# Designing a minibinder for a DUF411 domain-containing protein

How can a small protein grip a surface that mixes exposed strand backbone, hydrophobic side chains and charges? Each polar group it covers gives up water and needs a new partner, while nonpolar groups need a close fit. This is the problem posed by our target, a DUF411 domain-containing protein from Hyphomicrobiales. All structures and binding effects described here come from computation rather than measurement.

Target sequence: MNWRQLLLSSAMVALSASAALAQTVEVFKDANCGCCGGWIAHMRQNGFTVAAANVTPERMDQIKAKAGLTEDTSSCHTAFIGGYFVEGHVPAQDVIRLLAERPDAMGLTAPGMPLGSPGMDGAGVEPYEVLLVLDGGRTEVFASH

Starting binder, 76 residues: QYHYYYYYRLSRRQFRRELERYLEPQNLREFREYALEALENGEDLEIELEDENALYRFIRRNGRYYLIILPRRRQQ

A model of the two together, with the target as the first chain:
Amino acid sequence: MNWRQLLLSSAMVALSASAALAQTVEVFKDANCGCCGGWIAHMRQNGFTVAAANVTPERMDQIKAKAGLTEDTSSCHTAFIGGYFVEGHVPAQDVIRLLAERPDAMGLTAPGMPLGSPGMDGAGVEPYEVLLVLDGGRTEVFASH
Amino acid sequence: QYHYYYYYRLSRRQFRRELERYLEPQNLREFREYALEALENGEDLEIELEDENALYRFIRRNGRYYLIILPRRRQQ
Repeated sequence: MNWRQLLLSSAMVALSASAALAQTVEVFKDANCGCCGGWIAHMRQNGFTVAAANVTPERMDQIKAKAGLTEDTSSCHTAFIGGYFVEGHVPAQDVIRLLAERPDAMGLTAPGMPLGSPGMDGAGVEPYEVLLVLDGGRTEVFASH
Repeated sequence: QYHYYYYYRLSRRQFRRELERYLEPQNLREFREYALEALENGEDLEIELEDENALYRFIRRNGRYYLIILPRRRQQ
């Protein structure tokens, strides 16, 4: 019996070029949100293209409700990328990890405006968590900062 | 870093056509849904899009439609 069945394919894993699938973050915010602007700059500095919409508070509430966000998981701005929401001042590295892992979830949130999170410069630093929001609204810790 | 910008007042039909032209290639599903609903309802709208050439601001305010284009410098 020949051991031809032990021949391992030496096929090179072709790295997919993501240039044709440019990652654009769709951000909904209030027109006067300065820290939202800081977060947008952080995302651009980390290789994301950003589209932004200034919306009314009523429209913002509708967007959050449709996404499945609640008072406990909400922040100042709501973003979308890759079929996920990204709520608030989530570091770009956590968004990159989210898109690489693609968990069965609705999105990420950094509730509130944690000091030292992206876009919250100069206000100090505090520990904070980025939470993965699952179907049904349950959360898990995705990253600790 | 923008030195200058172009400012266009558009008809409603021109505005919708231009906005969809920029949204479709980027596959901006949330913005497309929002923008189409807002235009149908007669809501004010303010969207900023970008590509390698420029920033594009689409504004509907008080029943008037505007497109502002801020070209990027090539050294950027």

Every mutation is in the binder, and each mutant is compared with the parent sequence, the best design up to that point.

## Mutant 1

Problem: Do F31I, Y34F, E46I and E48S improve predicted binding?

Solution: No, they are a predicted regression. In binder helix 2, I31 no longer reaches target V27 and A53, although F34 picks up A53. In binder strand 2, I46 cannot make a side-chain hydrogen bond to target N54, and S48 loses the salt bridge to target R44. These polar losses may explain the decline.

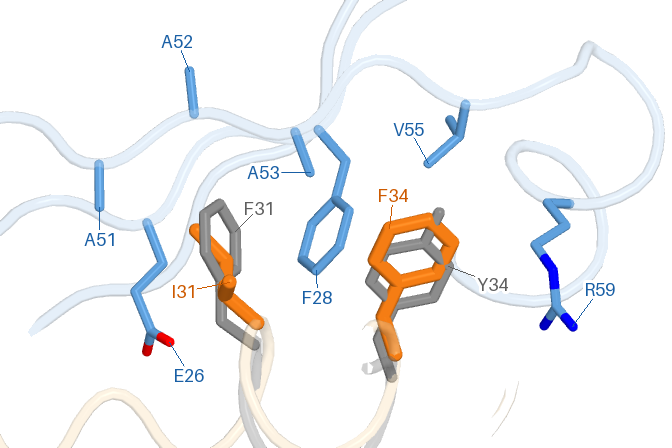
F31I and Y34F near target F28, A53 and R59, with old side chains gray, new ones orange and target residues blue. Dashes in these pictures mark polar contacts in a single prediction; some don't hold up in repeat predictions, and the text doesn't count them.

## Mutant 2

Problem: Are E43I and E46F predicted to harm or help the complex?

Solution: They are predicted to be very harmful. Binder loop residue 43 loses its salt bridge to target R59. F46 keeps the backbone pairing with target N54 but not the side-chain hydrogen bond, and binder R29 loses its backbone bond to target E26. Hydrophobic side chains seem poor substitutes beside these polar partners.

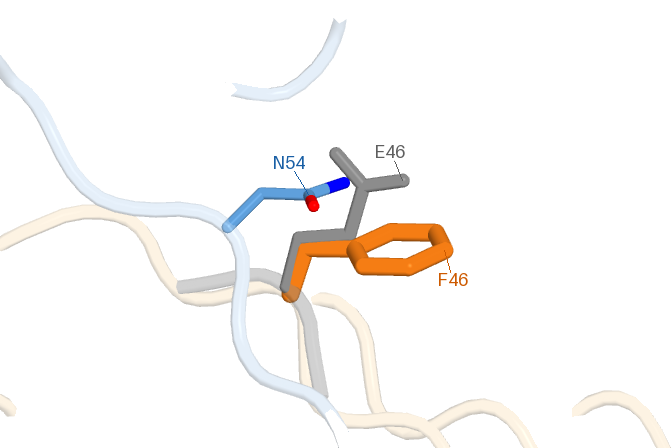
E46F beside target N54.

## Mutant 3

Problem: Imagine a binder that differs from the parent sequence only by F31I and E46D. How does its predicted affinity compare?

Solution: It is predicted to be higher, and this becomes the parent sequence. D46, though shorter than glutamate, keeps both backbone and side-chain hydrogen bonds to target N54. I31 covers less surface than phenylalanine, but binder Y34 now packs against target A53, and binder E37 against target R59. The helix may sit more snugly, though neither mutation can be credited alone.

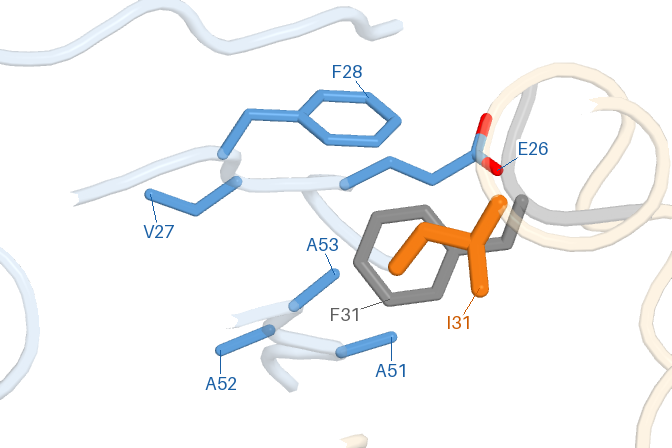
F31I among target E26, V27, F28 and A51 to A53.

## Mutant 4

Problem: Might a mutant with D46T, I47W, L49F and R57S be expected to bind more poorly?

Solution: Yes, much poorer binding is expected. In binder strand 2, I47 and L49 rest on target A53 and A51, and their aromatic replacements make little or no contact. T46 keeps only its backbone bond to target N54, while S57, in strand 3, loses a marginal contact there. The larger rings probably fit this surface badly.

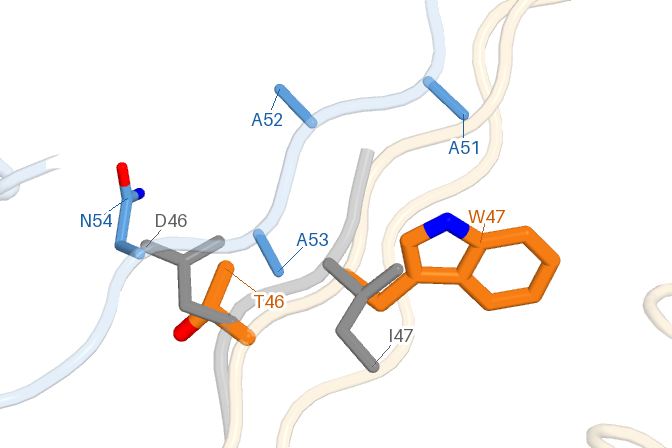
D46T and I47W along target A51 to N54.

## Mutant 5

Problem: Do E30H and N53Y raise predicted binding?

Solution: They don't; predicted binding is flat, and neither is kept. In helix 2, H30 preserves the packing on target E26, F28 and F80 and adds a hydrogen bond to E26, with no evident net benefit. Binder loop position 53 has no lasting target contact either way.

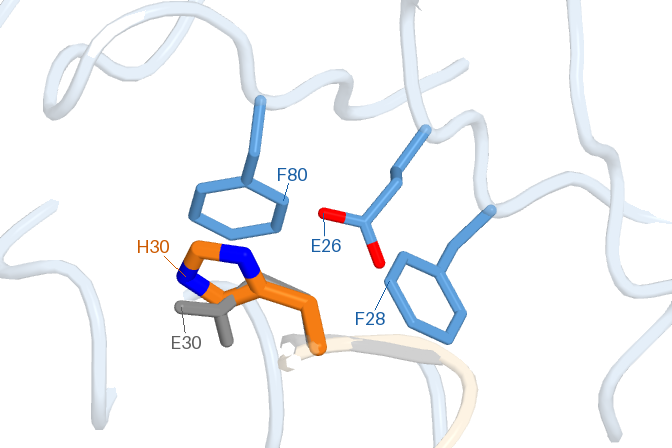
E30H beside target E26, F28 and F80.

## Mutant 6

Problem: Does combining E33D, I47Q, E48Q and E50K improve predicted binding?

Solution: No, it is a large predicted regression, and no reliable pose emerges. In the parent sequence, E33 in helix 2 pairs with target K66, I47 packs on target A53, and E48 bonds to target A52 through its backbone. E50, in strand 2, forms a salt bridge with target R44, so lysine there could turn attraction into repulsion.

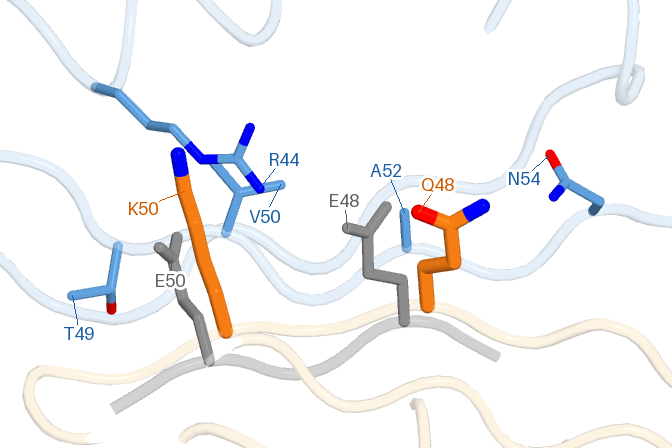
E50K and E48Q, laid onto the parent's pose, near target R44, V50 and A52.

## Mutant 7

Problem: Are E33L, Y34F, E48G and E50S helpful or harmful to the modelled complex?

Solution: They are very harmful in the model. F34 keeps tyrosine's packing and G48 keeps the backbone bond. However, L33 loses the salt bridge to target K66, and S50 loses that to target R44 and only grazes target V50. The missing charge pairs are a likely cause, and glycine may also loosen the strand.

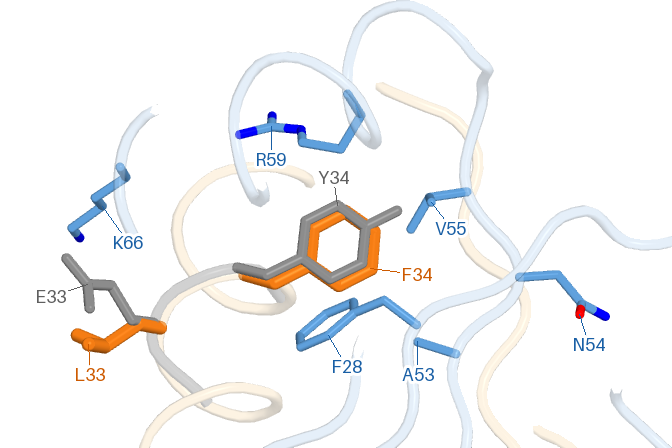
Y34F and E33L near target F28, V55, R59 and K66.

## Mutant 8

Problem: Suppose the parent sequence acquires Q26M, E43P, E50I and R57E. How does its predicted affinity compare?

Solution: It is predicted to be far lower. Binder loop residue 26 loses its hydrogen bond to target T24, P43 loses the salt bridge to target R59, and E57 makes no lasting contact. I50 packs against target R44 and pairs with the backbone of target V50, but cannot balance arginine's charge. Packing apparently does not make up for the lost polar contacts.

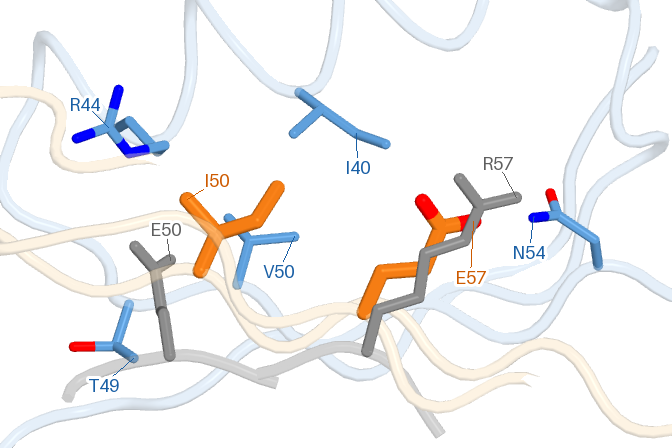
E50I and R57E with target I40, R44, T49, V50 and N54.

## Mutant 9

Problem: Should we expect poorer binding from D46S, E48N, E50H and L55I?

Solution: Yes, the prediction is much poorer. S46 and N48 preserve their predecessors' contacts, and I55, in strand 3, gives up only a faint touch on target R44. H50 still packs on target T49 but loses the salt bridge to R44 and the hydrogen bond to target V50, making it the main suspect.

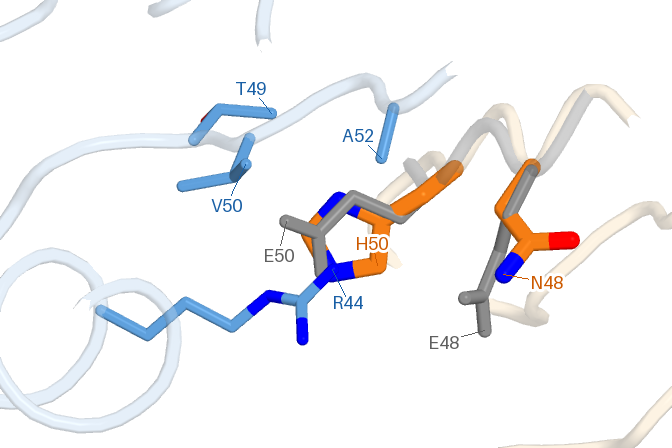
E50H and E48N near target R44, T49, V50 and A52.

## Mutant 10

Problem: Do E43A and E50A raise predicted binding?

Solution: They don't; they lower it sharply in the prediction. The two alanines remove the salt bridges to target R59 and R44, and A50 only brushes target T49 and V50. Binder E48 gains a hydrogen bond to target N54, which is evidently not enough. Since no bulk is added, lost interactions are a likelier explanation than crowding.

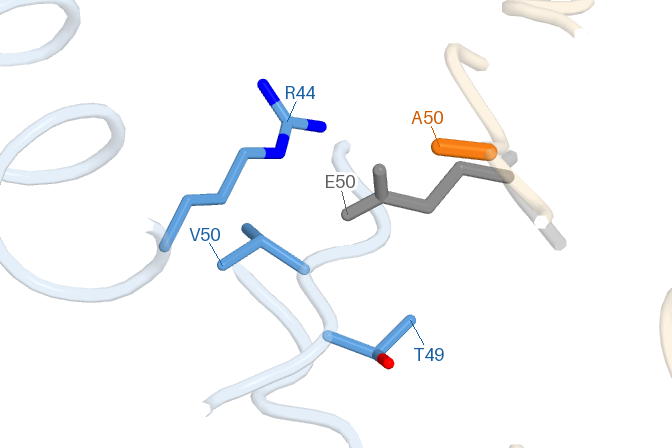
E50A beside target R44, T49 and V50.

## Mutant 11

Problem: Is the mutant with Q26L, R29A, E43D and E48D a predicted improvement?

Solution: No, it is a predicted regression. A29, in helix 2, and D48 keep their backbone bonds to target E26 and A52, but L26 loses contact with target T24. D43 retains the negative charge yet scarcely reaches target R59, suggesting that this salt bridge needs glutamate's length.

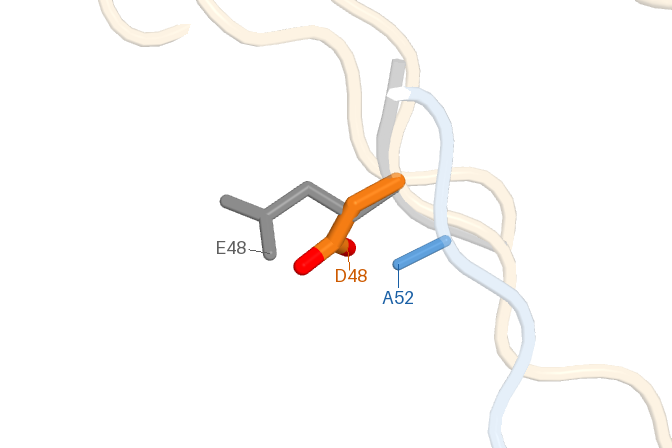
E48D beside target A52, with the old binder laid onto the new pose.

## Mutant 12

Problem: Would E30D, I47L, E50N and R57Y be expected to harm or help the complex?

Solution: They are expected to harm it greatly. D30 puts its negative charge close to that of target E26. N50 keeps a hydrogen bond to the backbone of target V50 but has no charge to pair with target R44. L47 still packs on target A53 and Y57 makes no lasting contact, so electrostatics is the likelier culprit.

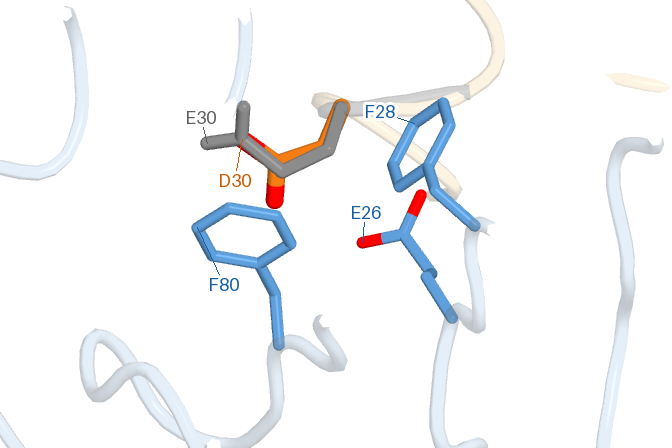
E30D beside target E26, F28 and F80.

## Mutant 13

Problem: Picture the parent sequence with R29E, Y34T, E43P and E50D. How does predicted affinity change?

Solution: Predicted affinity falls a long way, and the binder cannot be placed with confidence. Threonine lacks the ring that spans target F28, A53, V55 and R59, and proline cannot form a salt bridge with R59. E29 brings an acid near target E26, while D50 may be too short for target R44. Without a pose, these remain guesses.

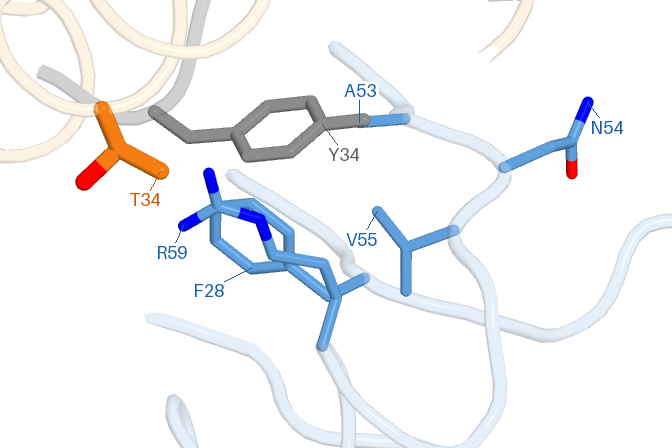
Y34T, laid onto the parent's pose, near target F28, A53, V55 and R59.

## Mutant 14

Problem: Might I31N and E50I be expected to weaken binding?

Solution: Yes, far weaker binding is expected, with no trustworthy pose. Asparagine puts a polar amide where I31 packs on target F28, A51 and A52, and I50 removes the charge facing target R44. Mutant 8 holds a pose despite E50I, which hints that I31N adds damage of its own.

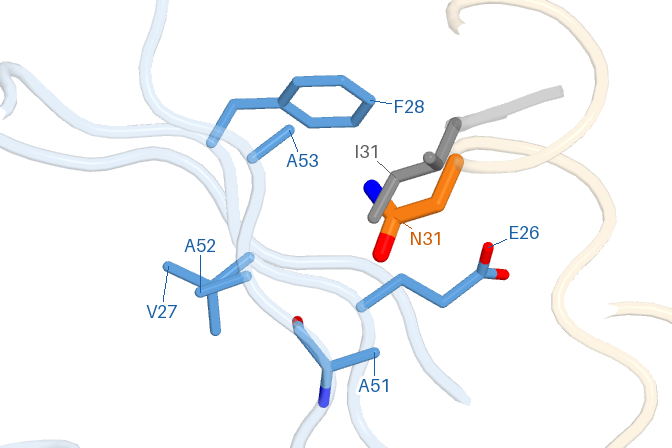
I31N among target E26, V27, F28 and A51 to A53.

## Mutant 15

Problem: Do L28H and Y34E strengthen predicted binding?

Solution: They don't; predicted binding drops steeply. E34 gains a salt bridge to target R59 and still touches target F28, but stops packing on A53 and V55. In the binder loop, H28 only skims target T24 and E26, where leucine packs. The new charge pair seems not to repay the lost packing.

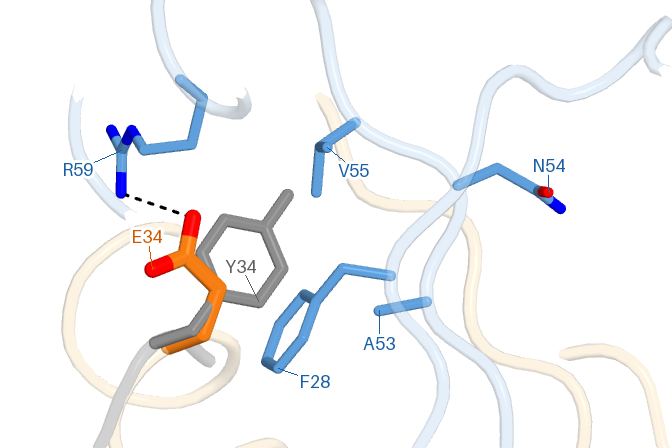
Y34E near target F28, A53, V55 and R59.

## Mutant 16

Problem: Do E20M, Q26D, E30H and E37D improve predicted binding?

Solution: Yes, they are a predicted improvement, and all pass into the parent sequence. H30 replaces an acid beside target E26 and adds a hydrogen bond to it. D37, in helix 2, keeps the salt bridge to target R59 but loses its packing there. D26 loses the bond to target T24, and position 20, in helix 1, has no lasting contact before or after. Since E30H brings no gain in mutant 5, the contacts do not fully explain this result.

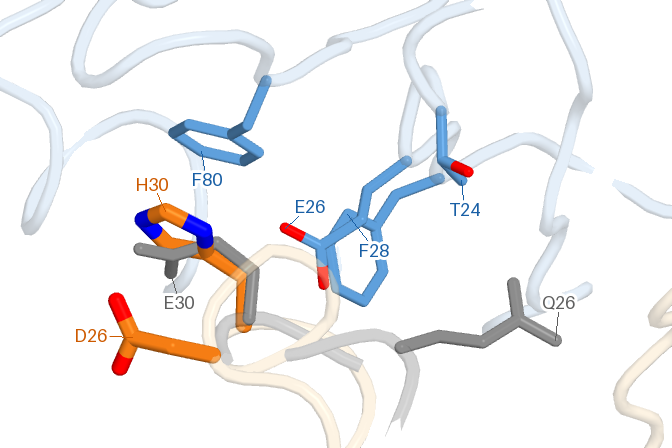
E30H and Q26D near target T24, E26, F28 and F80.

## Mutant 17

Problem: Are H30A, I31F, D37E and D46E predicted to be harmful or helpful?

Solution: The prediction is that they are harmful. A30 loses histidine's side-chain bond and packing with target E26, while E37 and E46 keep their partners. F31 reaches target V27 and A53 again, but binder Y34 and I47 both lose contact with A53. The larger ring may displace its neighbours, which would be consistent with mutant 3.

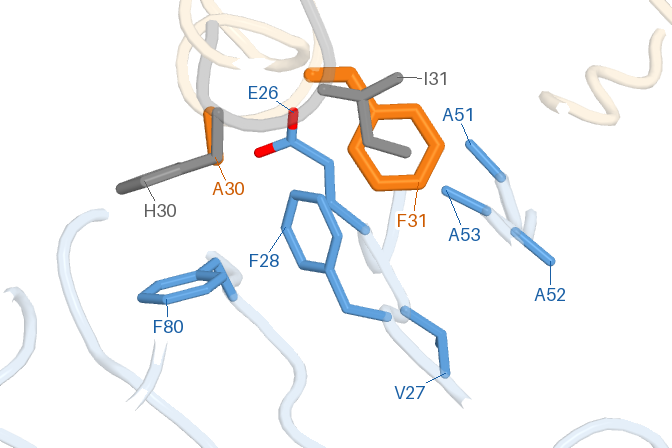
I31F and H30A near target E26, F28, A53 and F80.

## What this target wants from a binder

The best design by prediction is mutant 16, which carries E20M, Q26D, E30H, F31I, E37D and E46D relative to the start.

Final sequence: QYHYYYYYRLSRRQFRRELMRYLEPDNLRHIREYALDALENGEDLDIELEDENALYRFIRRNGRYYLIILPRRRQQ

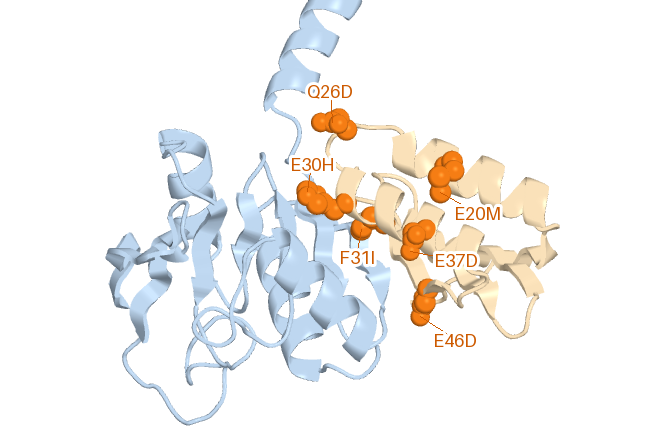
The final complex, with the target pale blue, the binder pale orange and side chains that differ from the start as orange spheres.

Because mutations are always made in groups, preferences at single positions are inferences. The predictions favor a hydrophobic center in binder helix 2, with isoleucine at 31 against target F28, A51 and A52, and an aromatic ring at 34 across target F28, A53, V55 and R59. Histidine at 30 suits target E26, although it is not shown to help by itself.

Alongside the helix, they favor a strand that pairs with the backbone of target A52 and N54. It needs a hydrogen-bonding side chain such as aspartate at 46, and medium-sized aliphatic residues at 47 and 49.

Around this center, they favor acids facing the target's positive charges: binder E50 with R44, binder D37 and E43 with R59, and binder E33 with K66. Every mutant that replaces E50 is predicted to bind far more weakly, and every one that replaces E43 also falls behind. The changes to avoid are shortening or neutralizing those two glutamates, putting polar residues at 31 or 34, and placing large rings at 47 and 49.